The target is bacterial phosphoglycerate mutase.

Target sequence: MSSETIISTLRHAHTLFNAEKRYAGTIDIPLSEAGIRDARKAAAKLAEMKFEVVVTSTQKRAFETAQILVGDSVRIIRNKLCNERNFGVMEGLTWDDIQSLQPPILMISVGNDLHTVNPKGGEPFEAVWERAKKIRRFLFKEYEGSNILVVSHGVFLQMLHGVLRGLSCIESLGNYPANLELARFRFSGRRLMEENIVKLSDAVLFKW

Starting binder: MSRLEKEVEEIKEELKEAVKEVKEKGLVPEETAEEFVKKYESLEKALKAAKENPSDEKFDDIYFAFANLKSTVRNSR

In silico complex, binder last:
């Protein structure tokens, strides 16, 4: 008989860099006051979902979101493989700032969105995708049959969603999560049976 | 045989049937059907190799590779 595993993913709450459309990456920016308020509202909805374990990044914005959402009621495991993409030379810069960089940042278009391919000193998407595969293996190895919450970051969750769906790295670029957007994936064994989005906040969608 | 290895065998057979269907019924161009067959055969070879030195990581990766190809085959129709 196949086990039922539920993996829910959630992008951390709003930060000041999100408001400024500024790349954080490895910069350990904390939640904004608005982000904290929104996370507290989301916590009430999450209590009804009865998560058994939380896996989060080692970065403050994700860990603080997780702490607000579940407090001491659920074990929180910090794993650096869930950290955001290292954006290298783009870190601390806005979209407008990076347009002036020399040498220029390589871009690709997926849908209506532009994606930076290989910023100097940063991670290519393939590196993030490989980390996401490791997290998928970790979740099933350690927590198969559990109701799991993963609190992480935009690009990392984009890649994790792709690996949970069995997509390639490039195919994964088409689905970027908003702050506090919860995506739910239900598995029977390894077979993906159902996925859906659960809205936890009235906050406007931010891709940054 | 482990439960995960059994799941790999199951998704493999589902993919085999999906590839057979699109090829036999002409649901995709012939070149595309041949590409699916070649990809299926490559994954089957990888599974055979994984069984010689098994690990859950190998079976997990192979499962999702079969699942990815199955999704590609279904979306091509």
């Amino acid at each position: 008989m196949s086990s039922e595993t539920i993996i829910s993913t959630l992008r951390h709450a709003h930060t000041l860099f999100n408001a400024e459309k500024r790349y954080a990456g490895t910069i350990d920016i904390p939640l904004s006051e608005a982000g904290i308020r929104d996370a507290r509202k989301a916590a009430a909805k999450l209590a009804e979902m009865k998560f058994e374990v939380v896996v989060t990044s080692t970065q403050k914005r994700a860990f603080e979101t997780a702490q607000i959402l579940v407090g001491d009621s659920v074990r929180i495991i910090r794993n650096k493989l869930c950290n955001e993409r290292n954006f290298g030379v783009m870190e601390g810069l806005t979209w407008d700032d990076i347009q002036s960089l020399q040498p220029p940042i390589l871009m690709i278009s997926v849908g209506n969105d532009l994606h930076t391919v290989n910023p100097k000193g940063g991670e290519p998407f393939e590196a993030v995708w490989e980390r996401a595969k490791k997290i998928r293996r970790f979740l099933f190895k350690e927590y198969e049959g559990s109701n799991i919450l993963v609190v992480s970051h935009g690009v990392f969750l984009q890649m994790l969603h792709g690996v949970l769906r069995g997509l390639s790295c490039i195919e994964s670029l088409g689905n970027y999560p908003a702050n506090l957007e919860l995506a739910r994936f239900r598995f029977s064994g390894r077979r993906l049976m159902e996925e859906n989005i659960v809205k936890l906040s009235d906050a406007v969608l931010f891709k940054w | 045989m482990s439960r995960l290895e059994k799941e790999v065998e199951e998704i493999k057979e589902e993919l085999k049937e999906a590839v057979k269907e699109v090829k036999e019924k002409g649901l995709v161009p012939e070149e595309t059907a041949e590409e699916f067959v070649k990809k299926y055969e490559s994954l089957e070879k990888a599974l055979k190799a994984a069984k010689e030195n098994p690990s859950d990581e190998k079976f997990d990766d192979i499962y999702f590779a079969f699942a990815n190809l199955k999704s590609t085959v279904r979306n091509s129709r």

All structures and binding effects described here are computed; none is measured.

Round 1 makes L4H+E7I+Y63Q in the starting binder, which is the reference until a variant betters it. Binder Leu4 and Tyr63 rest against target Arg190, whose backbone hydrogen-bonds to binder Glu7. Tyr63 also lies against target Arg191 and bonds to its backbone. With these substitutions in place, the binder is predicted to underperform the reference. No reliable bound arrangement emerges. Disturbed contacts with this target loop are a plausible cause, though no single substitution can be blamed.

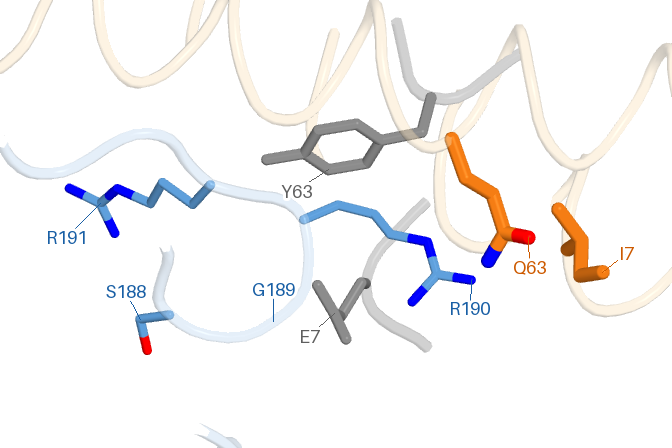
Binder Y63Q and E7I beside target Gly189, Arg190 and Arg191, with old side chains gray, new ones orange and target residues blue. The close-ups each come from a single predicted structure, whose polar contacts are dashed; the text follows the consensus of the predictions, so the two can differ.

Round 2 tries Y63W+F64E+T72H. Binder Tyr63 holds the same loop, Phe64 sits against target Arg136, Phe140 and Arg190, and Thr72 has no lasting contact. Against the reference, predicted binding comes out worse. The variant cannot be placed with confidence. Glutamate may be a poor replacement for a ring lying on nonpolar surface, but the other changes could also contribute.

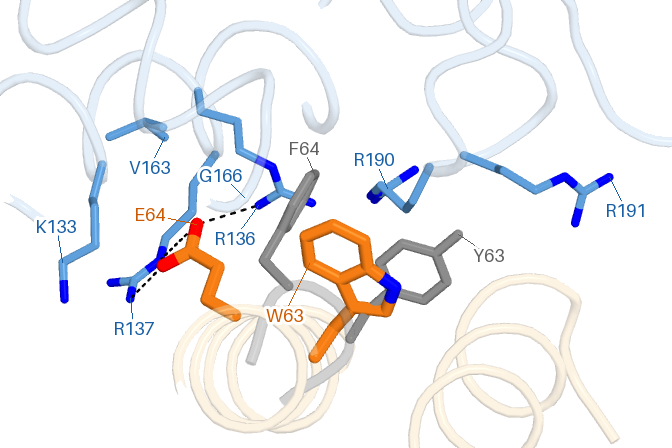
Binder F64E and Y63W with target residues including Arg136, Val163, Arg190 and Arg191.

Round 3 introduces K20E+V22A+E52K in the binder's first and second helices, at positions with no steady hold on the target. My read of the prediction is a probable gain in affinity, and this variant becomes the reference. The new residues also stay out of contact, yet the interface adjusts. Binder Phe64 trades target Arg190 for Trp129, Lys133 and Val163, while binder Asp61 loses its salt bridge to target Arg136 and binder Tyr63 its backbone hydrogen bond. The contacts do not clearly explain the gain; an indirect effect of helix packing or charge distribution is possible.

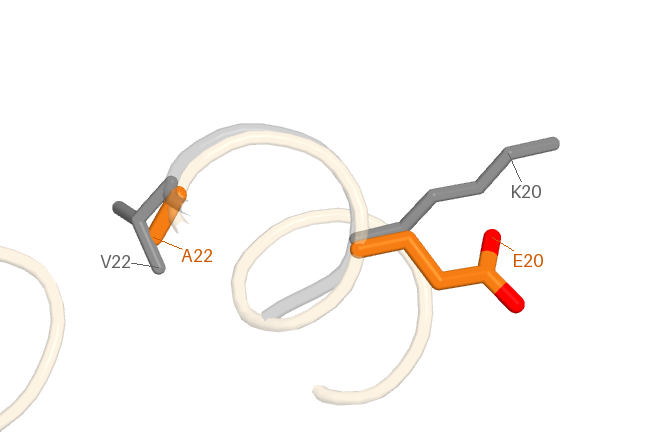
Binder K20E and V22A, with the old binder overlaid on the new pose and no target residue near enough to draw.

Round 4 makes E14R, reversing the charge of a first-helix residue that forms a salt bridge with target Arg191. Relative to the reference, modelled binding deteriorates sharply. There is no dependable pose to inspect, but the likely reason is that an attraction becomes a repulsion between arginines.

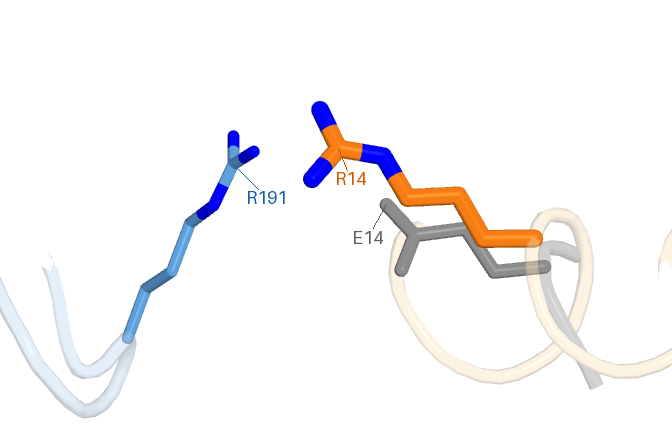
Binder E14R and target Arg191.

Round 5 tests T32K, at a second-helix threonine that makes no regular target contact. This substitution is predicted to leave binding about as it is, and it is not carried forward. The lysine finds no partner either, so its charge is probably too remote to matter.

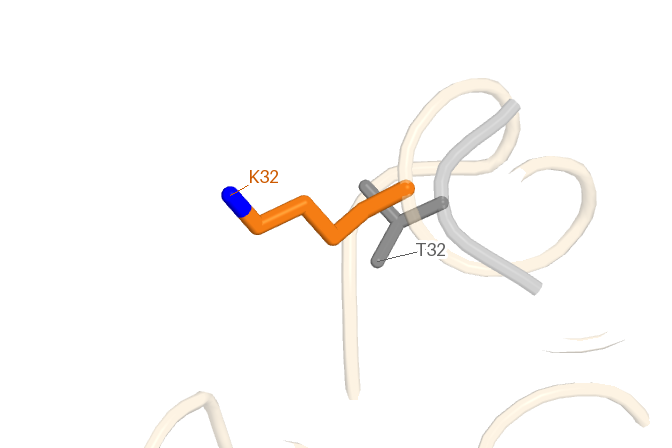
Binder T32K, with no target residue within drawing range.

Round 6 combines R3K+N68G+K70L. In the reference, binder Arg3 leans on target Met1 and Ser2, binder Asn68 hydrogen-bonds to the backbone of target Gly166 and Leu167, and binder Lys70 sits near the like charge of target Arg191. With these changes, the binder is expected to outperform the reference by a wide margin, and it takes over that role.

The pose shifts. Binder Lys3 grazes target Ser3, binder Gly68 brushes target Arg165 and Gly166, and binder Leu70 has no steady contact. Binder Asp61 regains target Arg136, and binder Phe64 moves from target Trp129 and Lys133 onto Phe140 and Leu164. Removing a repulsive charge at 70 and a side chain at 68 may let the third helix seat better, although the contributions cannot be separated.

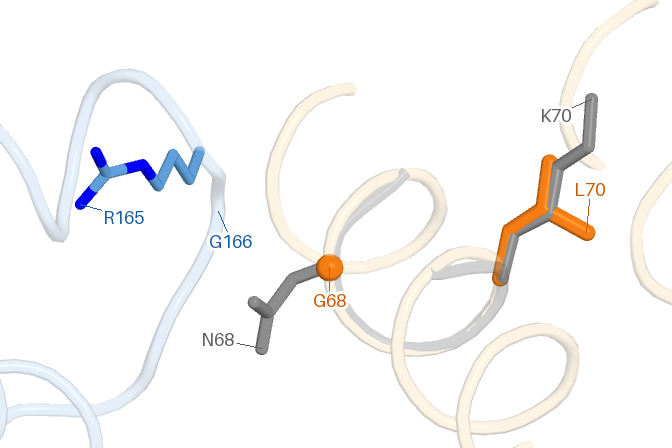
Binder N68G and K70L with target Arg165 and Gly166, the old binder overlaid on the new pose.

Round 7 makes F64D. Binder Phe64 now nestles among target Arg136, Phe140, Leu164, Phe187 and Arg190. The computed comparison with the reference reads far worse. No trustworthy complex results. Despite the arginines nearby, this site seems to want nonpolar bulk, and a short carboxylate would be costly to shield from water there.

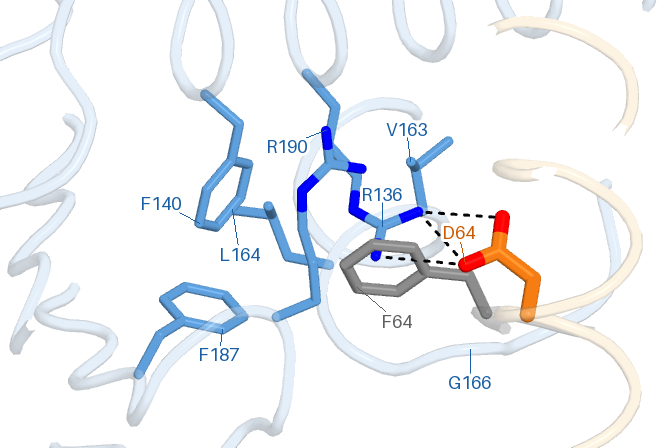
Binder F64D among target residues including Arg136, Phe140, Leu164 and Phe187.

Round 8 tries F64M, exchanging the ring in that same pocket for a flexible, nonpolar side chain. I read the prediction as a probable large loss in affinity. The binder's placement is uncertain. Hydrophobicity alone appears insufficient, and the flat, rigid shape of phenylalanine may be what fits.

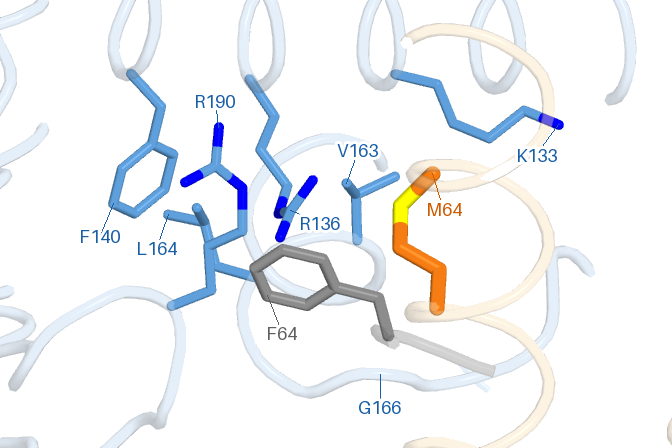
Binder F64M among target residues including Arg136, Phe140, Val163 and Leu164.

Round 9 tests D61L, at a third-helix aspartate that pairs with target Arg136 and Arg137. Relative to the reference, predicted binding falls steeply. No convincing pose is found. Leucine cannot form salt bridges, so it presumably leaves this positive stretch of target helix short of a countercharge.

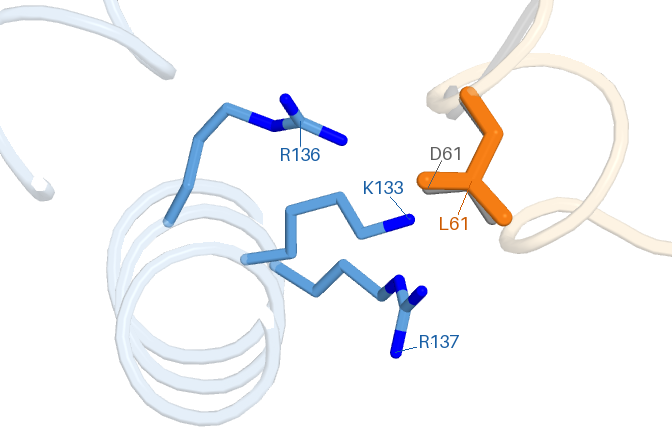
Binder D61L overlaid on the earlier pose, with target Lys133, Arg136 and Arg137.

Round 10 makes L4S+E14Y+F64N. Binder Leu4 touches target Arg190, binder Glu14 pairs with target Arg191, and binder Phe64 fills its pocket. Together, these substitutions greatly weaken modelled binding. The complex is left unresolved. Losing the acid and the ring is a likely cause, given the single changes at those positions, so little can be learned about Ser4.

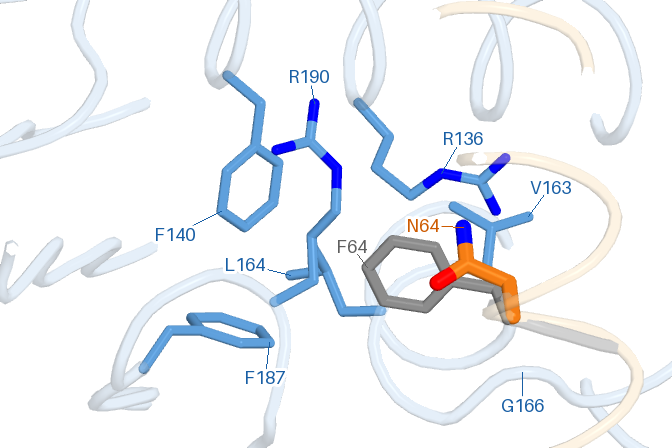
Binder F64N overlaid on the earlier pose, with target residues including Arg136, Phe140 and Leu164.

Round 11 applies E7N+I11Y+E14Q along the binder's first helix. Glu7 bonds to the backbone of target Arg190, while Ile11 skims target Arg191 and Glu14 forms a salt bridge with it. So modified, the binder is predicted to fall far short of the reference. It has no well-defined pose. Glutamine keeps the size of Glu14 without its charge, which may matter, but crowding by tyrosine or the shorter side chain at 7 could too.

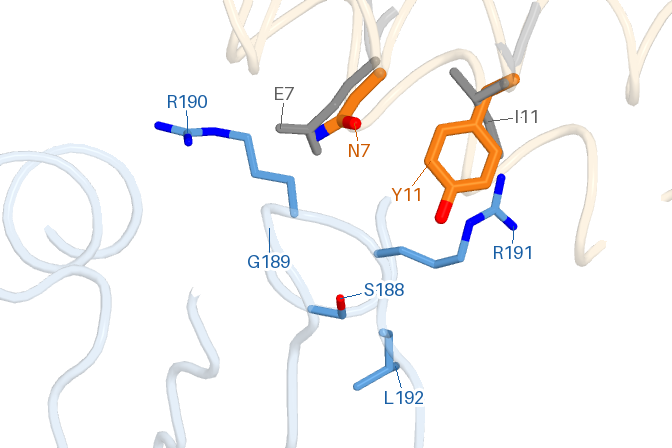
Binder I11Y and E7N overlaid on the earlier pose, with target Ser188 through Leu192.

Round 12 tries I11L+E14D+F64Y, giving chemically similar replacements to the binder's Ile11 and Glu14 beside target Arg191 and to its Phe64 in the pocket. Set against the reference, computed binding is far worse. The bound geometry is unreliable. Aspartate may not reach the arginine, and the tyrosine hydroxyl may be hard to bury; neither idea is tested alone.

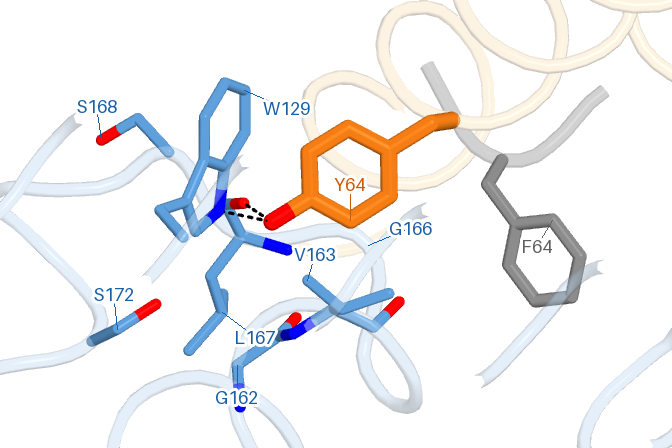
Binder F64Y with target residues including Trp129, Val163, Gly166 and Leu167.

Round 13 makes F66M, at a third-helix position with no persistent target contact. My reading is a probable gain in predicted affinity, and the variant becomes the reference. Met66 does not engage the target either, so contacts do not explain the result. It might alter how the binder's own helices fit together.

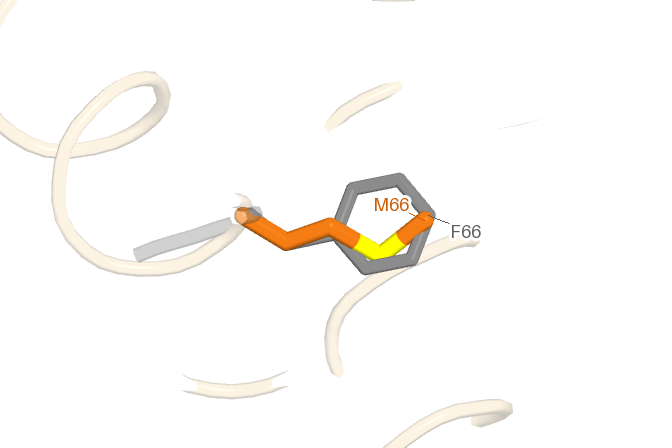
Binder F66M, with no target residue close enough to show.

Round 14 introduces L4R+Y63F+G68E. Binder Leu4 and Tyr63 lie against target Arg190, and the tyrosine bonds to the backbone of target Arg191. Binder Gly68 lightly meets target Arg165 and Gly166. Relative to the reference, expected binding deteriorates greatly.

The binder adopts a different pose, with its Arg4 free and its Phe63 on target Ile108. Binder Glu68 contacts target Val117 and Pro124, bonds to the backbone of target Phe125, and approaches the like charge of target Glu126. The move suggests that the original fit is spoiled, perhaps by added positive charge, the missing hydroxyl or bulk at 68.

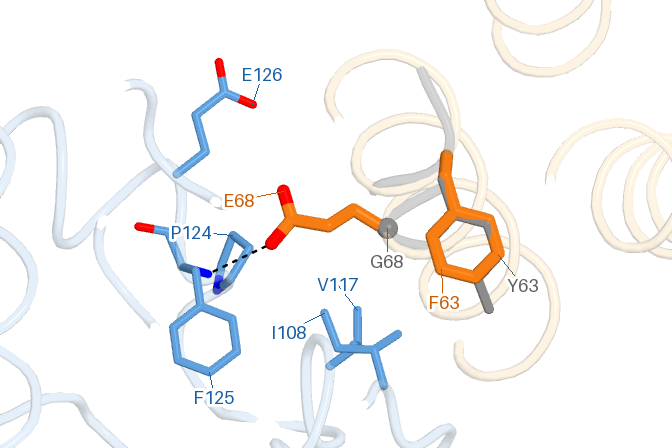
Binder G68E and Y63F with target Ile108, Val117, Pro124, Phe125 and Glu126, the old binder overlaid on the new pose.

Round 15 tests E7S+E14D+A65P. The binder's Glu7 and Glu14 engage the target's Arg190 backbone and Arg191 side chain respectively, and binder Ala65 just reaches target Gly166. This set is predicted to weaken binding. Ser7 and Asp14 lose their partners, while Pro65 keeps the faint touch. Binder Lys39 gains a salt bridge to target Glu171, but binder Lys3 loses one to target Glu144. Binder Tyr63 rests on target Arg191 without its hydrogen bond, and binder Phe64 leaves target Leu164. The shorter side chains probably lack reach, and proline may distort the helix.

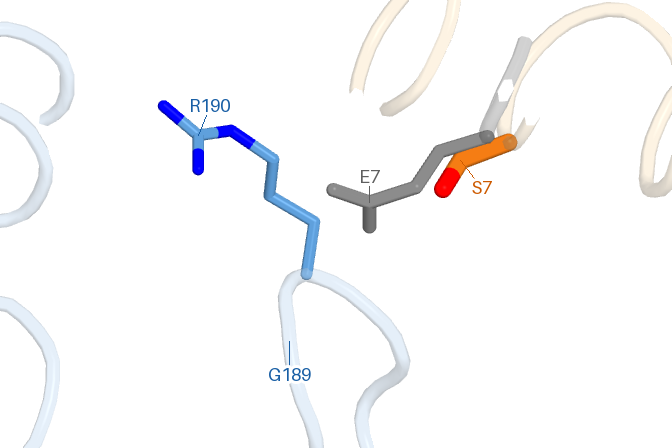
Binder E7S beside target Gly189 and Arg190.

Round 16 makes D60Q. Binder Asp60 forms salt bridges with target Arg136 and Arg190 and lies against Arg137. With glutamine there, the binder is predicted to underperform the reference severely. No credible pose remains. A neutral amide presumably cannot replace an acid sitting between arginines from the target's helix and loop.

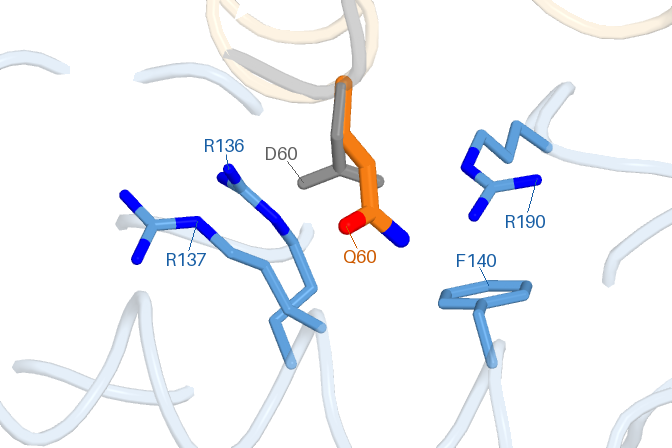
Binder D60Q overlaid on the earlier pose, with target Arg136, Arg137, Phe140 and Arg190.

Round 17 combines E7F+E57D+D60R. Binder Glu7 bonds to the target's Arg190 backbone, binder Glu57 touches and pairs with target Arg137, and binder Asp60 sits in the arginine cluster. Compared with the reference, modelled binding registers as far worse. The variant has no secure placement. An arginine among arginines is the obvious suspect, consistent with D60Q, though the other substitutions may add to the loss.

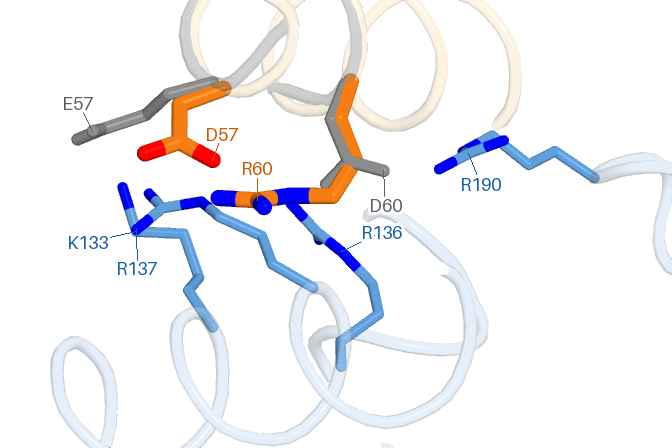
Binder D60R and E57D overlaid on the earlier pose, with target Lys133, Arg136, Arg137 and Arg190.

Round 18 tries I11L+K52E+F64S. Binder Ile11 grazes target Arg191, binder Lys52 has no steady partner, and binder Phe64 contacts target Arg136, Phe140, Leu164 and Arg190. I take the prediction as a probable large loss in affinity. Leu11 still grazes and Glu52 stays free, while Ser64 hydrogen-bonds to the backbone of target Val163. Binder Lys39 picks up target Glu171, but binder Lys3, Glu7 and Asp61 lose their links to target Glu144, Arg190 and Arg136 respectively. The new hydrogen bond seems a poor exchange for a filled pocket.

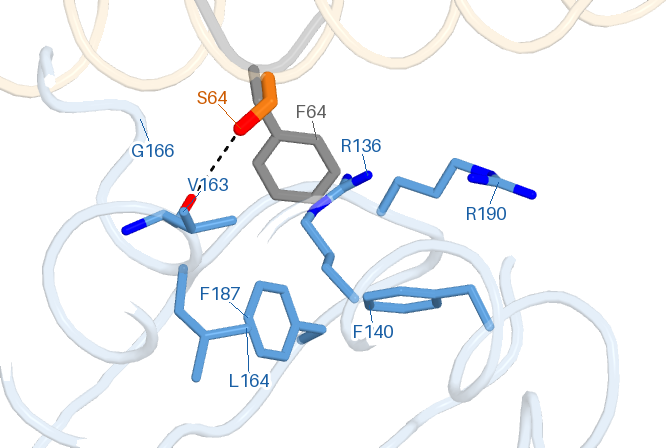
Binder F64S among target residues including Phe140, Val163, Leu164 and Arg190.

The best design overall comes from round 13 and carries R3K+K20E+V22A+E52K+F66M+N68G+K70L. It is predicted to bind far better than the starting binder, and its interface is modelled with confidence.

Final binder: MSKLEKEVEEIKEELKEAVEEAKEKGLVPEETAEEFVKKYESLEKALKAAKKNPSDEKFDDIYFAMAGLLSTVRNSR

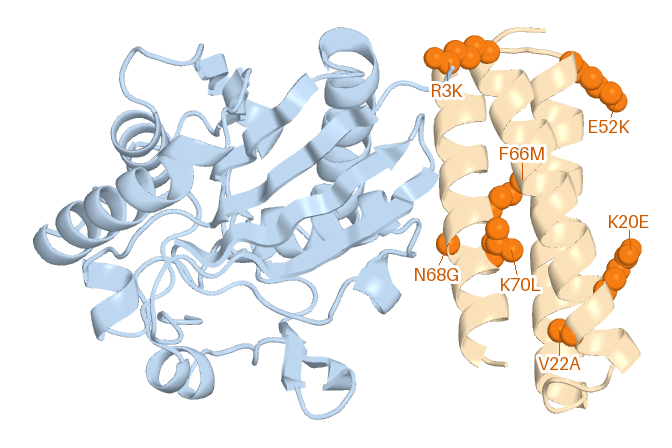
The whole final complex, with the target pale blue, the binder pale orange and side chains that differ from the start as orange spheres.

The predictions favor a binder that surrounds one phenylalanine with acids. Binder Phe64 fits against target Phe140 and Leu164, flanked by Arg136 and Arg190, and every variant replacing it fares worse. Binder Asp60 and Asp61 should keep their negative charge opposite the target's cluster of Arg136, Arg137 and Arg190. Binder position 14 needs an acid for target Arg191, probably with the reach of glutamate. Single substitutions support the importance of positions 14, 60, 61 and 64.

Binder Leu4, Glu7 and Tyr63 supply packing and backbone hydrogen bonds around target Arg190 and Arg191, while binder Glu57 and Lys3 pair with target Arg137 and Glu144 respectively. These look worth keeping, although they are only ever changed in combination. The predictions also favor methionine at binder position 66, and the groups K20E+V22A+E52K and R3K+N68G+K70L, so residues with little direct contact deserve attention. They argue against positive charge facing the target's arginines, against neutralizing the central acids and, less certainly, against shortening the first-helix glutamates or putting proline in the third helix.